# Substitutions in a minibinder against a PRELI/MSF1 domain-containing protein

The target is a PRELI/MSF1 domain-containing protein from Euteleosteomorpha.

Target sequence: MVKYFCNNTDIKSTWDHVVSAFWQRYPNPFSTHVLTEDVVYREVTADHQLLSRRLLMKTNRLPRWAERFFPTGMSRSVYIIEDSIVDPVNRTLTTYTWNLNHTTLMSVEERCVFQGSVEHPATTQLKREAWISSSIYGFSRPIQRSGELLLKL

Starting binder sequence: DDDDDDDDDEEFKKMLKRFLKFLKRFRKEFGLDDDDDYDDFLDYVAYIFHLALYNRKKFKKFYNKLSEEKQEMIDELMDKLIELYYYGFIRV

Backbone model:
């Protein structure tokens, strides 16, 4: 079974600044716990879109009391593949991510869309969606009998 | 009220508050609200979660002995722990 999350937020930066920060090496407002980034693939298409794949290493932000809930044999870092598309015509940055380790606990696919606004150019809209599957869902009662996912924020 | 002190952590802090509120309710419903041993309660929650992950046979034995109401609380606990991990490890 897969659990779905969806969240919309406004970023107090222009789309150009958001895209610029997305490519910076040090922490940026969209990847605050990313320790390392390696660009694995990059291509500029005929339609002037920038396609990229990055390997990210992220750290946990759990308080110490909460760490007891999670297996001690798991790495303190999670490795994530991130595919991204910069579309300057539509002023979107779209990312797709999924974790490579900790998959015994959970597998997450995440889609983010950073949309520039003509009406409010000093802000950028962020839509974040996540699909989460876990082995623990396989023997619990189904959360949704009709196949719908629960969103909890 | 300090809910805007750090925008990077705001959503995480809100999730943590909801998680702790749920744990307080869970502790009470299971008759585990002992003022002296909150750490023992947290260890018990960790134990249940680890059963669900690594010993499905034993977890099912435990789960099936519970009333339907308590089974729903365990299901919600599992969801909250997954959410805690998502926000704490995965979420950008």

All structures and effects on binding described here are computational predictions, not measurements.

## 1. L16N and L81H

In the prediction, L16N with L81H seems to hurt binding, so the starting design remains the baseline. Binder L16, in helix 1, rests against target P63 and W65, whereas N16 has no steady partner. In helix 4, L81 touches target F69, but H81 instead hydrogen-bonds to target S134 and lies against I136. The binder also docks differently, perhaps because polar side chains suit this hydrophobic patch poorly.

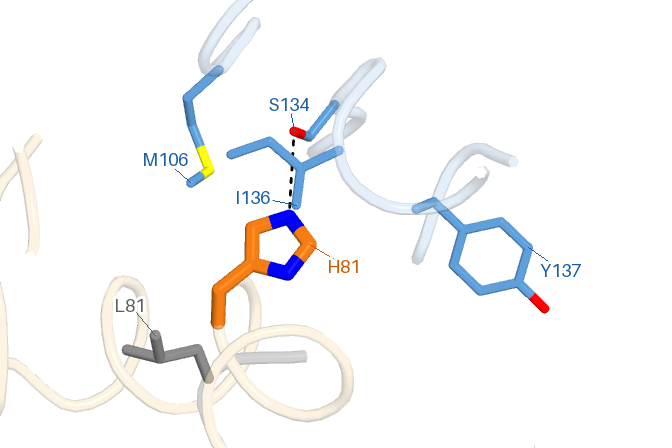
L81H near target M106, S134, I136 and Y137, with the old binder laid onto the new pose (old side chain gray, new orange, target residues blue). Throughout, dashed lines are the polar contacts of just the one model drawn; the text goes by what most predictions agree on, which may be fewer bonds.

## 2. D75S and Y87H

The D75S/Y87H candidate is predicted to bind about as tightly as the baseline and is not adopted. Both helix 4 positions are peripheral. S75 loses a glancing contact with target S140 and R141. Y87 only grazes target R61 and L153, while H87 hydrogen-bonds to R61 through its backbone. Neither original side chain appears essential.

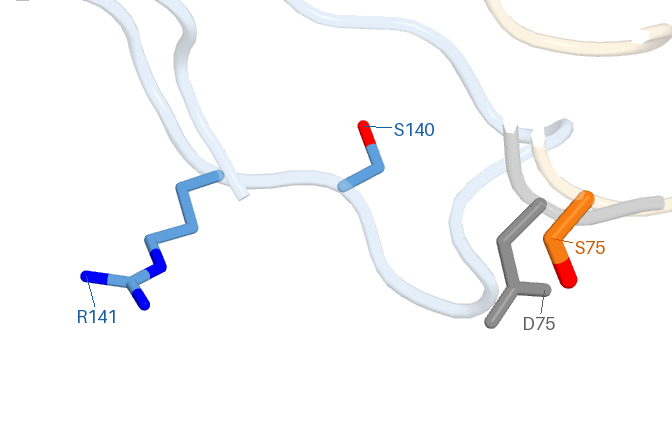
D75S beside target S140 and R141.

## 3. D34G, E83M and V92N

Engineered into the baseline, D34G, E83M and V92N tighten predicted binding, and all three are carried forward. In helix 4, E83 scarcely reaches the target, but M83 settles against target K3, F5 and I132, a strand surface that plausibly suits a flexible nonpolar chain. At the binder's C terminus, N92 replaces the faint contacts of valine with packing against target H33. Binder loop position 34 has no steady contact in either form. The contributions cannot be separated.

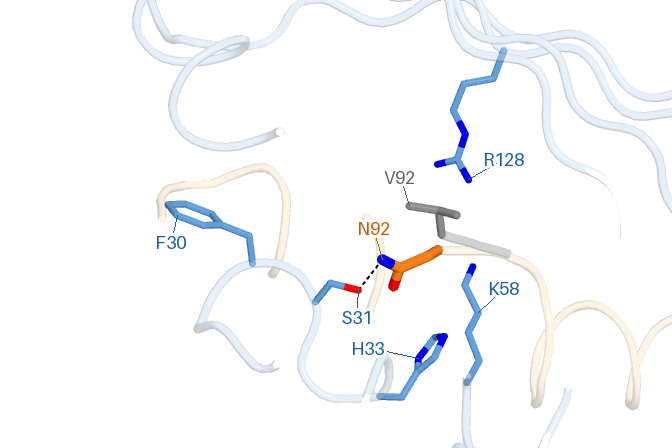
V92N among target F30, S31, H33, K58 and R128.

## 4. A46E, L53H and I90S

Introducing A46E, L53H and I90S is expected to lower binding, and the baseline stands. In helix 2, E46 keeps alanine's contact with target F69 and forms a salt bridge to R68. H53 gives up leucine's contact with target P71 and hydrogen-bonds to S135. In helix 4, S90 loses isoleucine's packing against target V108 and its backbone hydrogen bond to K58. The new polar contacts apparently fail to repay the lost hydrophobic packing.

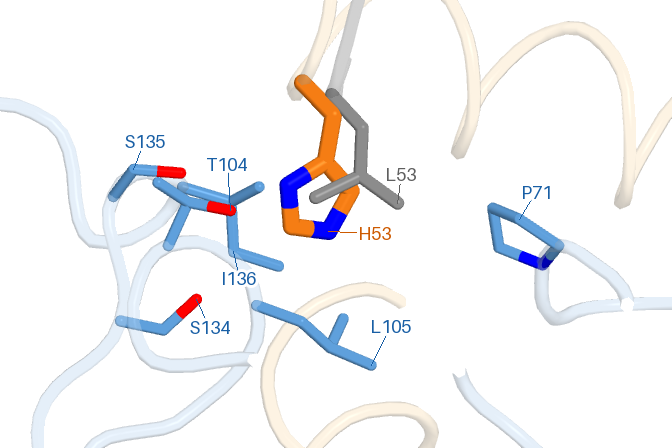
L53H near target P71, L105, S135 and I136.

## 5. L20A, L42Y and N92T

If L20A, L42Y and N92T are tested together, they are expected to come out level with the baseline, which is retained. A20 in helix 1 and Y42 in helix 2 largely surrender the leucines' contacts with target W65. Terminal T92 leaves target H33 for T97 and hydrogen bonds to E110 and R128. These gains and losses may offset each other.

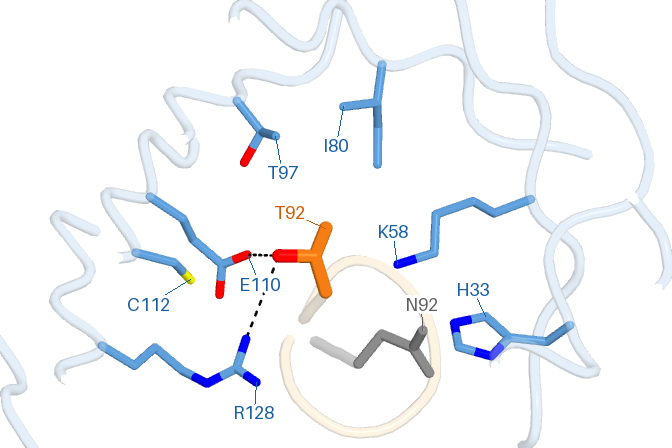
N92T with target H33, T97, E110 and R128.

## 6. L53K, D79T and R91M

The computed outlook for L53K, D79T and R91M is likely negative, and none is kept. K53 hydrogen-bonds to the backbone of target T104 but loses leucine's contacts with P71 and L105. In helix 4, T79 touches target F139 in place of aspartate's salt bridge to K3 and hydrogen bond to Y137. In the binder's tail, M91 leaves target R128. A polar residue at binder position 53 again accompanies a decline, suggesting a hydrophobic preference without isolating it.

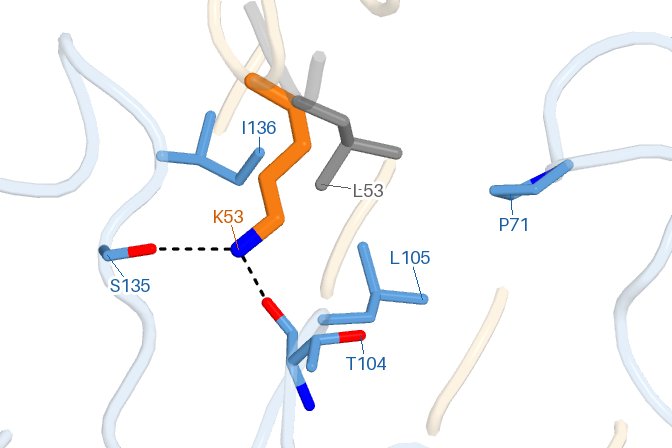
L53K near target P71, T104, L105 and I136.

## 7. D1Q and Y63E

As modelled, D1Q with Y63E seems binding-neutral and leaves the baseline unchanged. The binder's first residue only brushes the target in either form. In helix 3, Y63 skims target F139 and R141, and E63 makes no lasting contact. There is probably little to lose at either site.

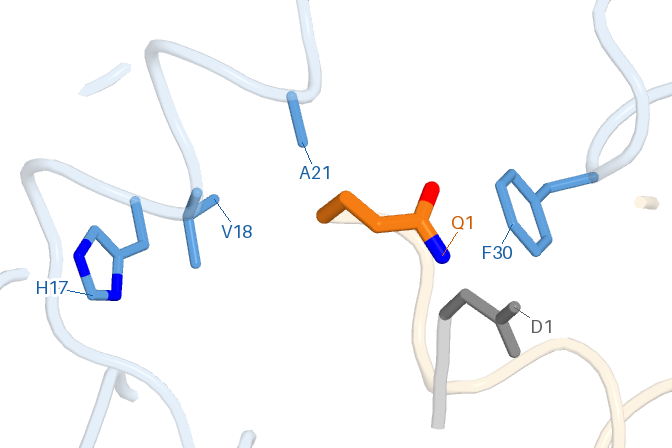
D1Q near target H17, V18, A21 and F30, with the old binder laid onto the new pose.

## 8. E68K, M83P and F89W

By prediction, the E68K/M83P/F89W candidate may well bind less tightly than the baseline, and it is set aside. All three substitutions lie in helix 4. K68 loses glutamate's salt bridge to target R141, and P83 loses methionine's contacts with target K3, F5 and I132. W89 still meets target N60 and L62 but trades S75 and V78 for R76, S77 and H102. Proline lacks a backbone amide hydrogen and may distort the helix, which would fit binder D79 losing its bonds to target K3 and Y137.

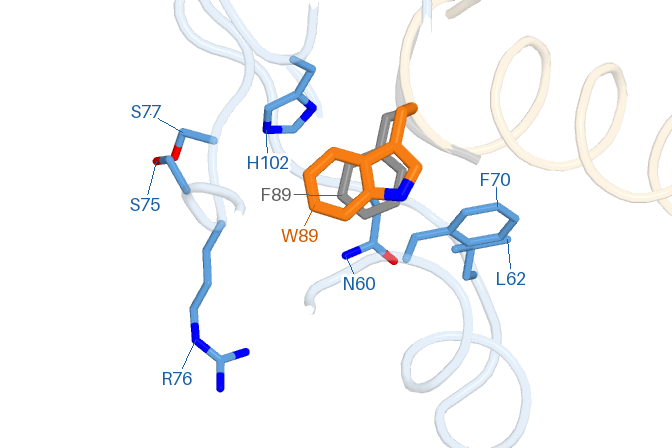
F89W among target N60, L62, R76, S77 and H102.

## 9. F59Y and E68Q

Built into the baseline, F59Y and E68Q preserve predicted binding and are not carried forward. In helix 3, Y59 loses phenylalanine's contact with target F139, while Q68 loses the salt bridge to target R141. Both contacts appear dispensable, so loss of that bridge alone is unlikely to explain candidate 8.

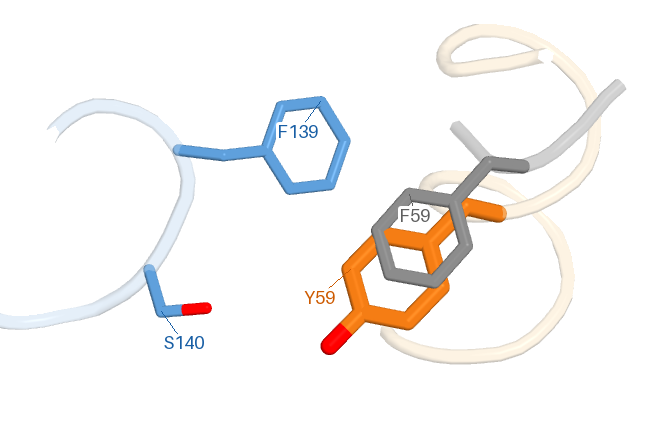
F59Y beside target F139 and S140.

## 10. D9E and Y85A

Introducing D9E and Y85A is predicted to raise binding, and this candidate becomes the baseline. In helix 1, E9 keeps the salt bridge to target R61. In helix 4, A85 still touches target F70 and M106 but sheds tyrosine's contact with L105 and its hydrogen bonds to H102 and the M74 backbone.

Elsewhere, binder F89 now reaches target F70, binder Y54 meets target T104, and binder N92 hydrogen-bonds to the backbone of target T59. Removing a bulky ring may let its neighbors seat better, although neither substitution is examined alone.

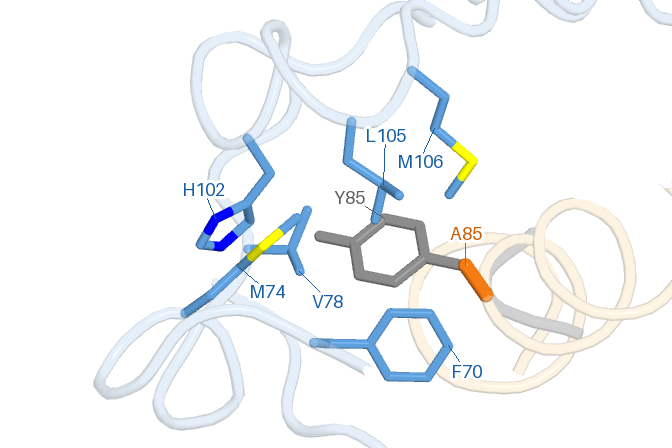
Y85A among target F70, M74, H102, L105 and M106.

## 11. D5A and K60M

A test of D5A with K60M is predicted to place it level with the baseline, which stays in place. In helix 1, A5 loses aspartate's faint contacts with target P29 and T32. In helix 3, M60 lies against target F139, which lysine only grazes. Extra packing there seems to add little.

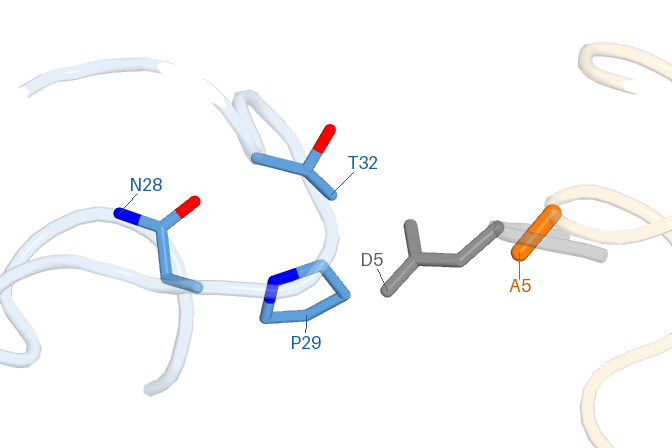
D5A near target N28, P29 and T32.

## 12. F19Q, L81F and G88E

The predicted outlook for F19Q, L81F and G88E is strongly negative, and the candidate is discarded. In helix 1, Q19 loses the aromatic contacts with target W65 and F69. In helix 4, E88 loses glycine's backbone-to-backbone hydrogen bond with target R61, and binder E9 and F12 also disengage from that arginine. F81 keeps target F69 and adds L105. The losses at binder positions 19 and 88 are plausible causes, although crowding by F81 cannot be excluded.

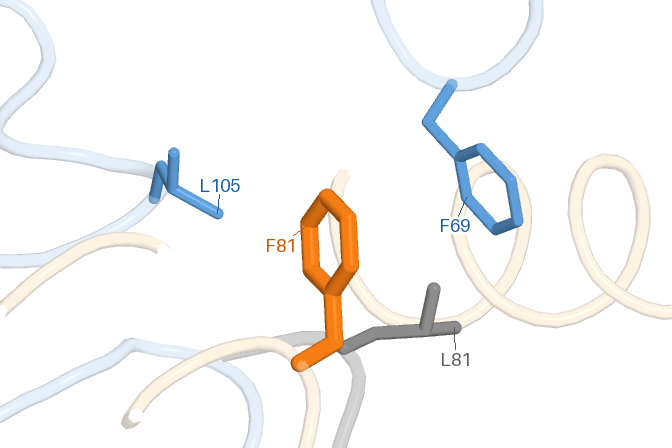
L81F beside target F69 and L105.

## 13. E9Y, Y63K and Q71E

Together, E9Y, Y63K and Q71E seem neutral for computed binding and are not adopted. Y9 replaces the salt bridge to target R61 with packing against the same residue. Binder K63 and E71, in helices 3 and 4, make no steady contact, and their predecessors make little or none. A charge at binder position 9 appears optional, though a new bridge from binder D8 to target R128 may compensate.

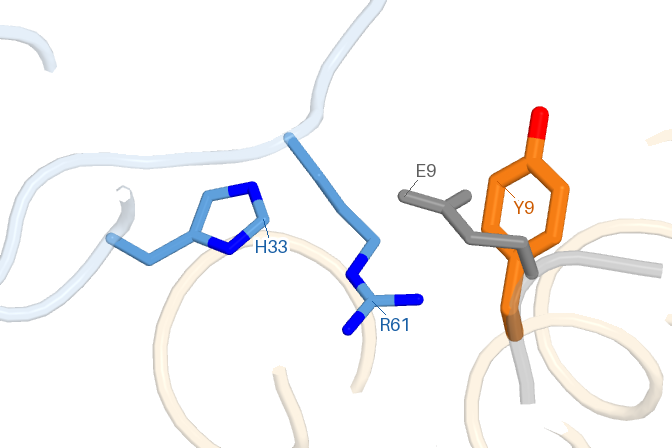
E9Y with target H33 and R61.

## 14. D8S, D43S and K60M

The D8S/D43S/K60M candidate may well match the baseline in predicted affinity, and it does not replace it. In helix 1, S8 hydrogen-bonds to target R61, which D8 hardly reaches. In helix 2, S43 exchanges a salt bridge with target R68 for a hydrogen bond. M60 again meets target F139. These two target arginines seem to tolerate some exchange of acidic partners for neutral polar ones.

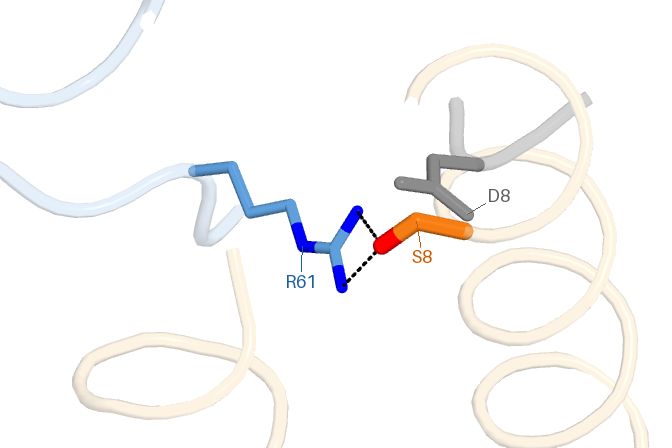
D8S beside target R61.

## 15. L23H, F89Y and N92S

Placed in the baseline, L23H, F89Y and N92S greatly loosen predicted binding and are rejected. Y89 loses phenylalanine's contacts with target F70, S75 and V78 while gaining H102. S92 still touches target R61 but loses asparagine's hydrogen bonds to H33 and T59. The added hydroxyl of Y89 may fit poorly in a largely nonpolar site. Binder position 23, in helix 1, has no steady target contact in either form, so the contacts cannot show its role.

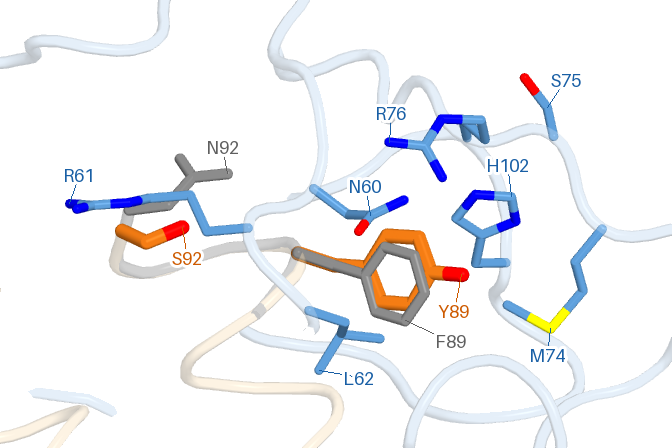
F89Y and N92S among target N60, R61, L62, M74 and H102.

## 16. F49L, E68P and F89L

Introducing F49L, E68P and F89L lowers modelled binding, so the baseline holds. In helix 2, L49 keeps target F70 and gains F69 but no longer reaches L105 and I136. L89 retains target N60, L62 and F70 while losing M74, S75 and V78. Leucine may be too small to replace these rings. Binder position 68 has no steady contact before or after, although proline could affect its helix.

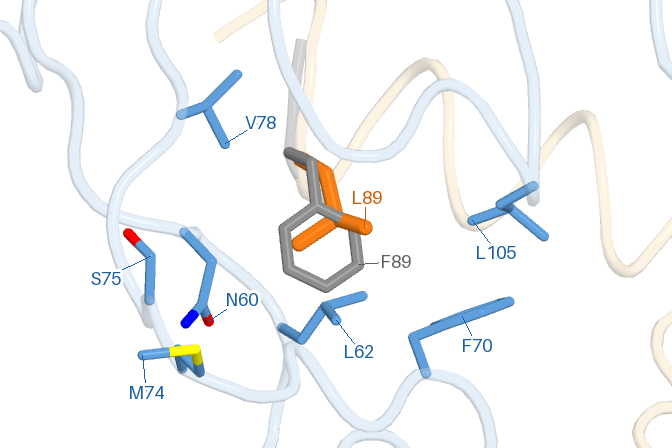
F89L among target N60, L62, F70, M74, S75 and V78.

## 17. F59V, Y87E and R91Q

If tested, F59V with Y87E and R91Q is expected to finish level with the baseline, which is kept. V59 still touches target F139. E87 and Q91 preserve their predecessors' backbone hydrogen bonds to target R61. E87 also gains a salt bridge to that arginine as binder E9 loses its own, possibly an even exchange. Q91 removes a positive charge near target R128, with no evident net benefit.

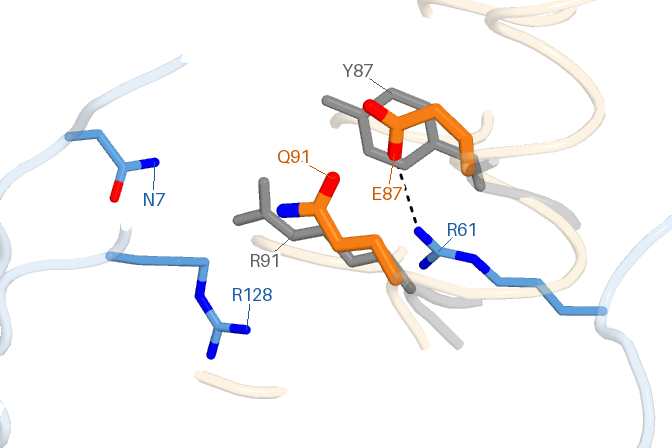
R91Q and Y87E near target N7, R61 and R128.

## 18. A52L and F89I

The modelled outlook for A52L with F89I is likely negative, and neither is kept. In helix 2, L52 adds target F139 to alanine's contact with I136, but binder L53 and M78 both lose target I136, suggesting crowding. I89 loses target S75 and V78, again consistent with an aliphatic side chain covering less of this site than phenylalanine.

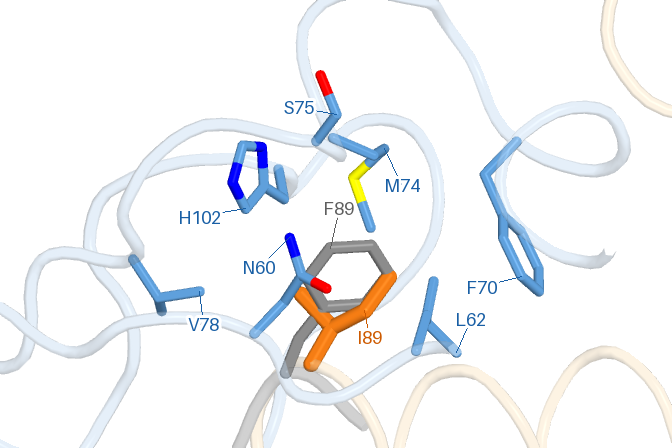
F89I among target N60, L62, F70, M74, S75 and V78.

## Final design and target preferences

The best design is candidate 10, which carries D9E, D34G, E83M, Y85A and V92N. Its predicted binding is far better than that of the starting design, and its interface is modelled with confidence.

Final binder sequence: DDDDDDDDEEEFKKMLKRFLKFLKRFRKEFGLDGDDDYDDFLDYVAYIFHLALYNRKKFKKFYNKLSEEKQEMIDELMDKLIMLAYYGFIRN

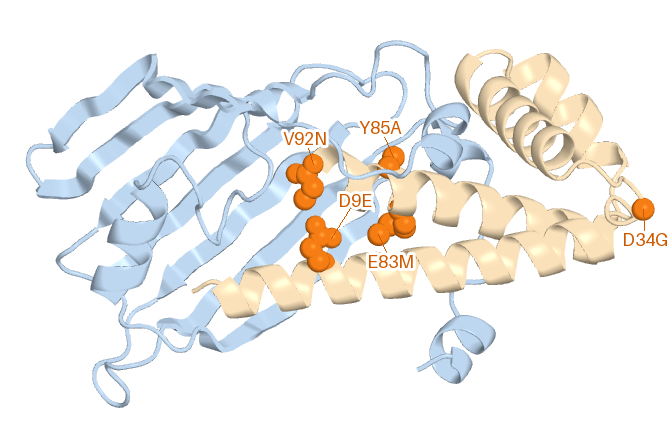
The final complex, with the target pale blue, the binder pale orange and the side chains that differ from the start as orange spheres.

The predictions favor a broad hydrophobic face. Binder L16, F19 and L81 cover target P63, W65 and F69, while binder F49 and L53 cover target L105 and I136. In helix 4, the favored arrangement has a flexible nonpolar M83, a small A85, G88 bonded to the backbone of target R61, and a hydrophobic I90. Phenylalanine appears preferred at binder position 89: candidates with tryptophan, tyrosine, leucine or isoleucine all fall behind, although each carries other substitutions.

Polar contacts border this face. Binder D79 pairs with target K3 and Y137, and binder N92 with target H33 and T59. Binder D39 and Y86 bond to target R68 and E110, respectively, but are never varied. Binder positions 1, 5, 59, 60, 63, 75 and 87 tolerate the replacements tried.

The predictions disfavor candidates that put polar residues on the hydrophobic face, proline in helix 4 or glutamate at position 88, even when new hydrogen bonds appear. Because every candidate combines substitutions, these preferences for individual positions remain inferences.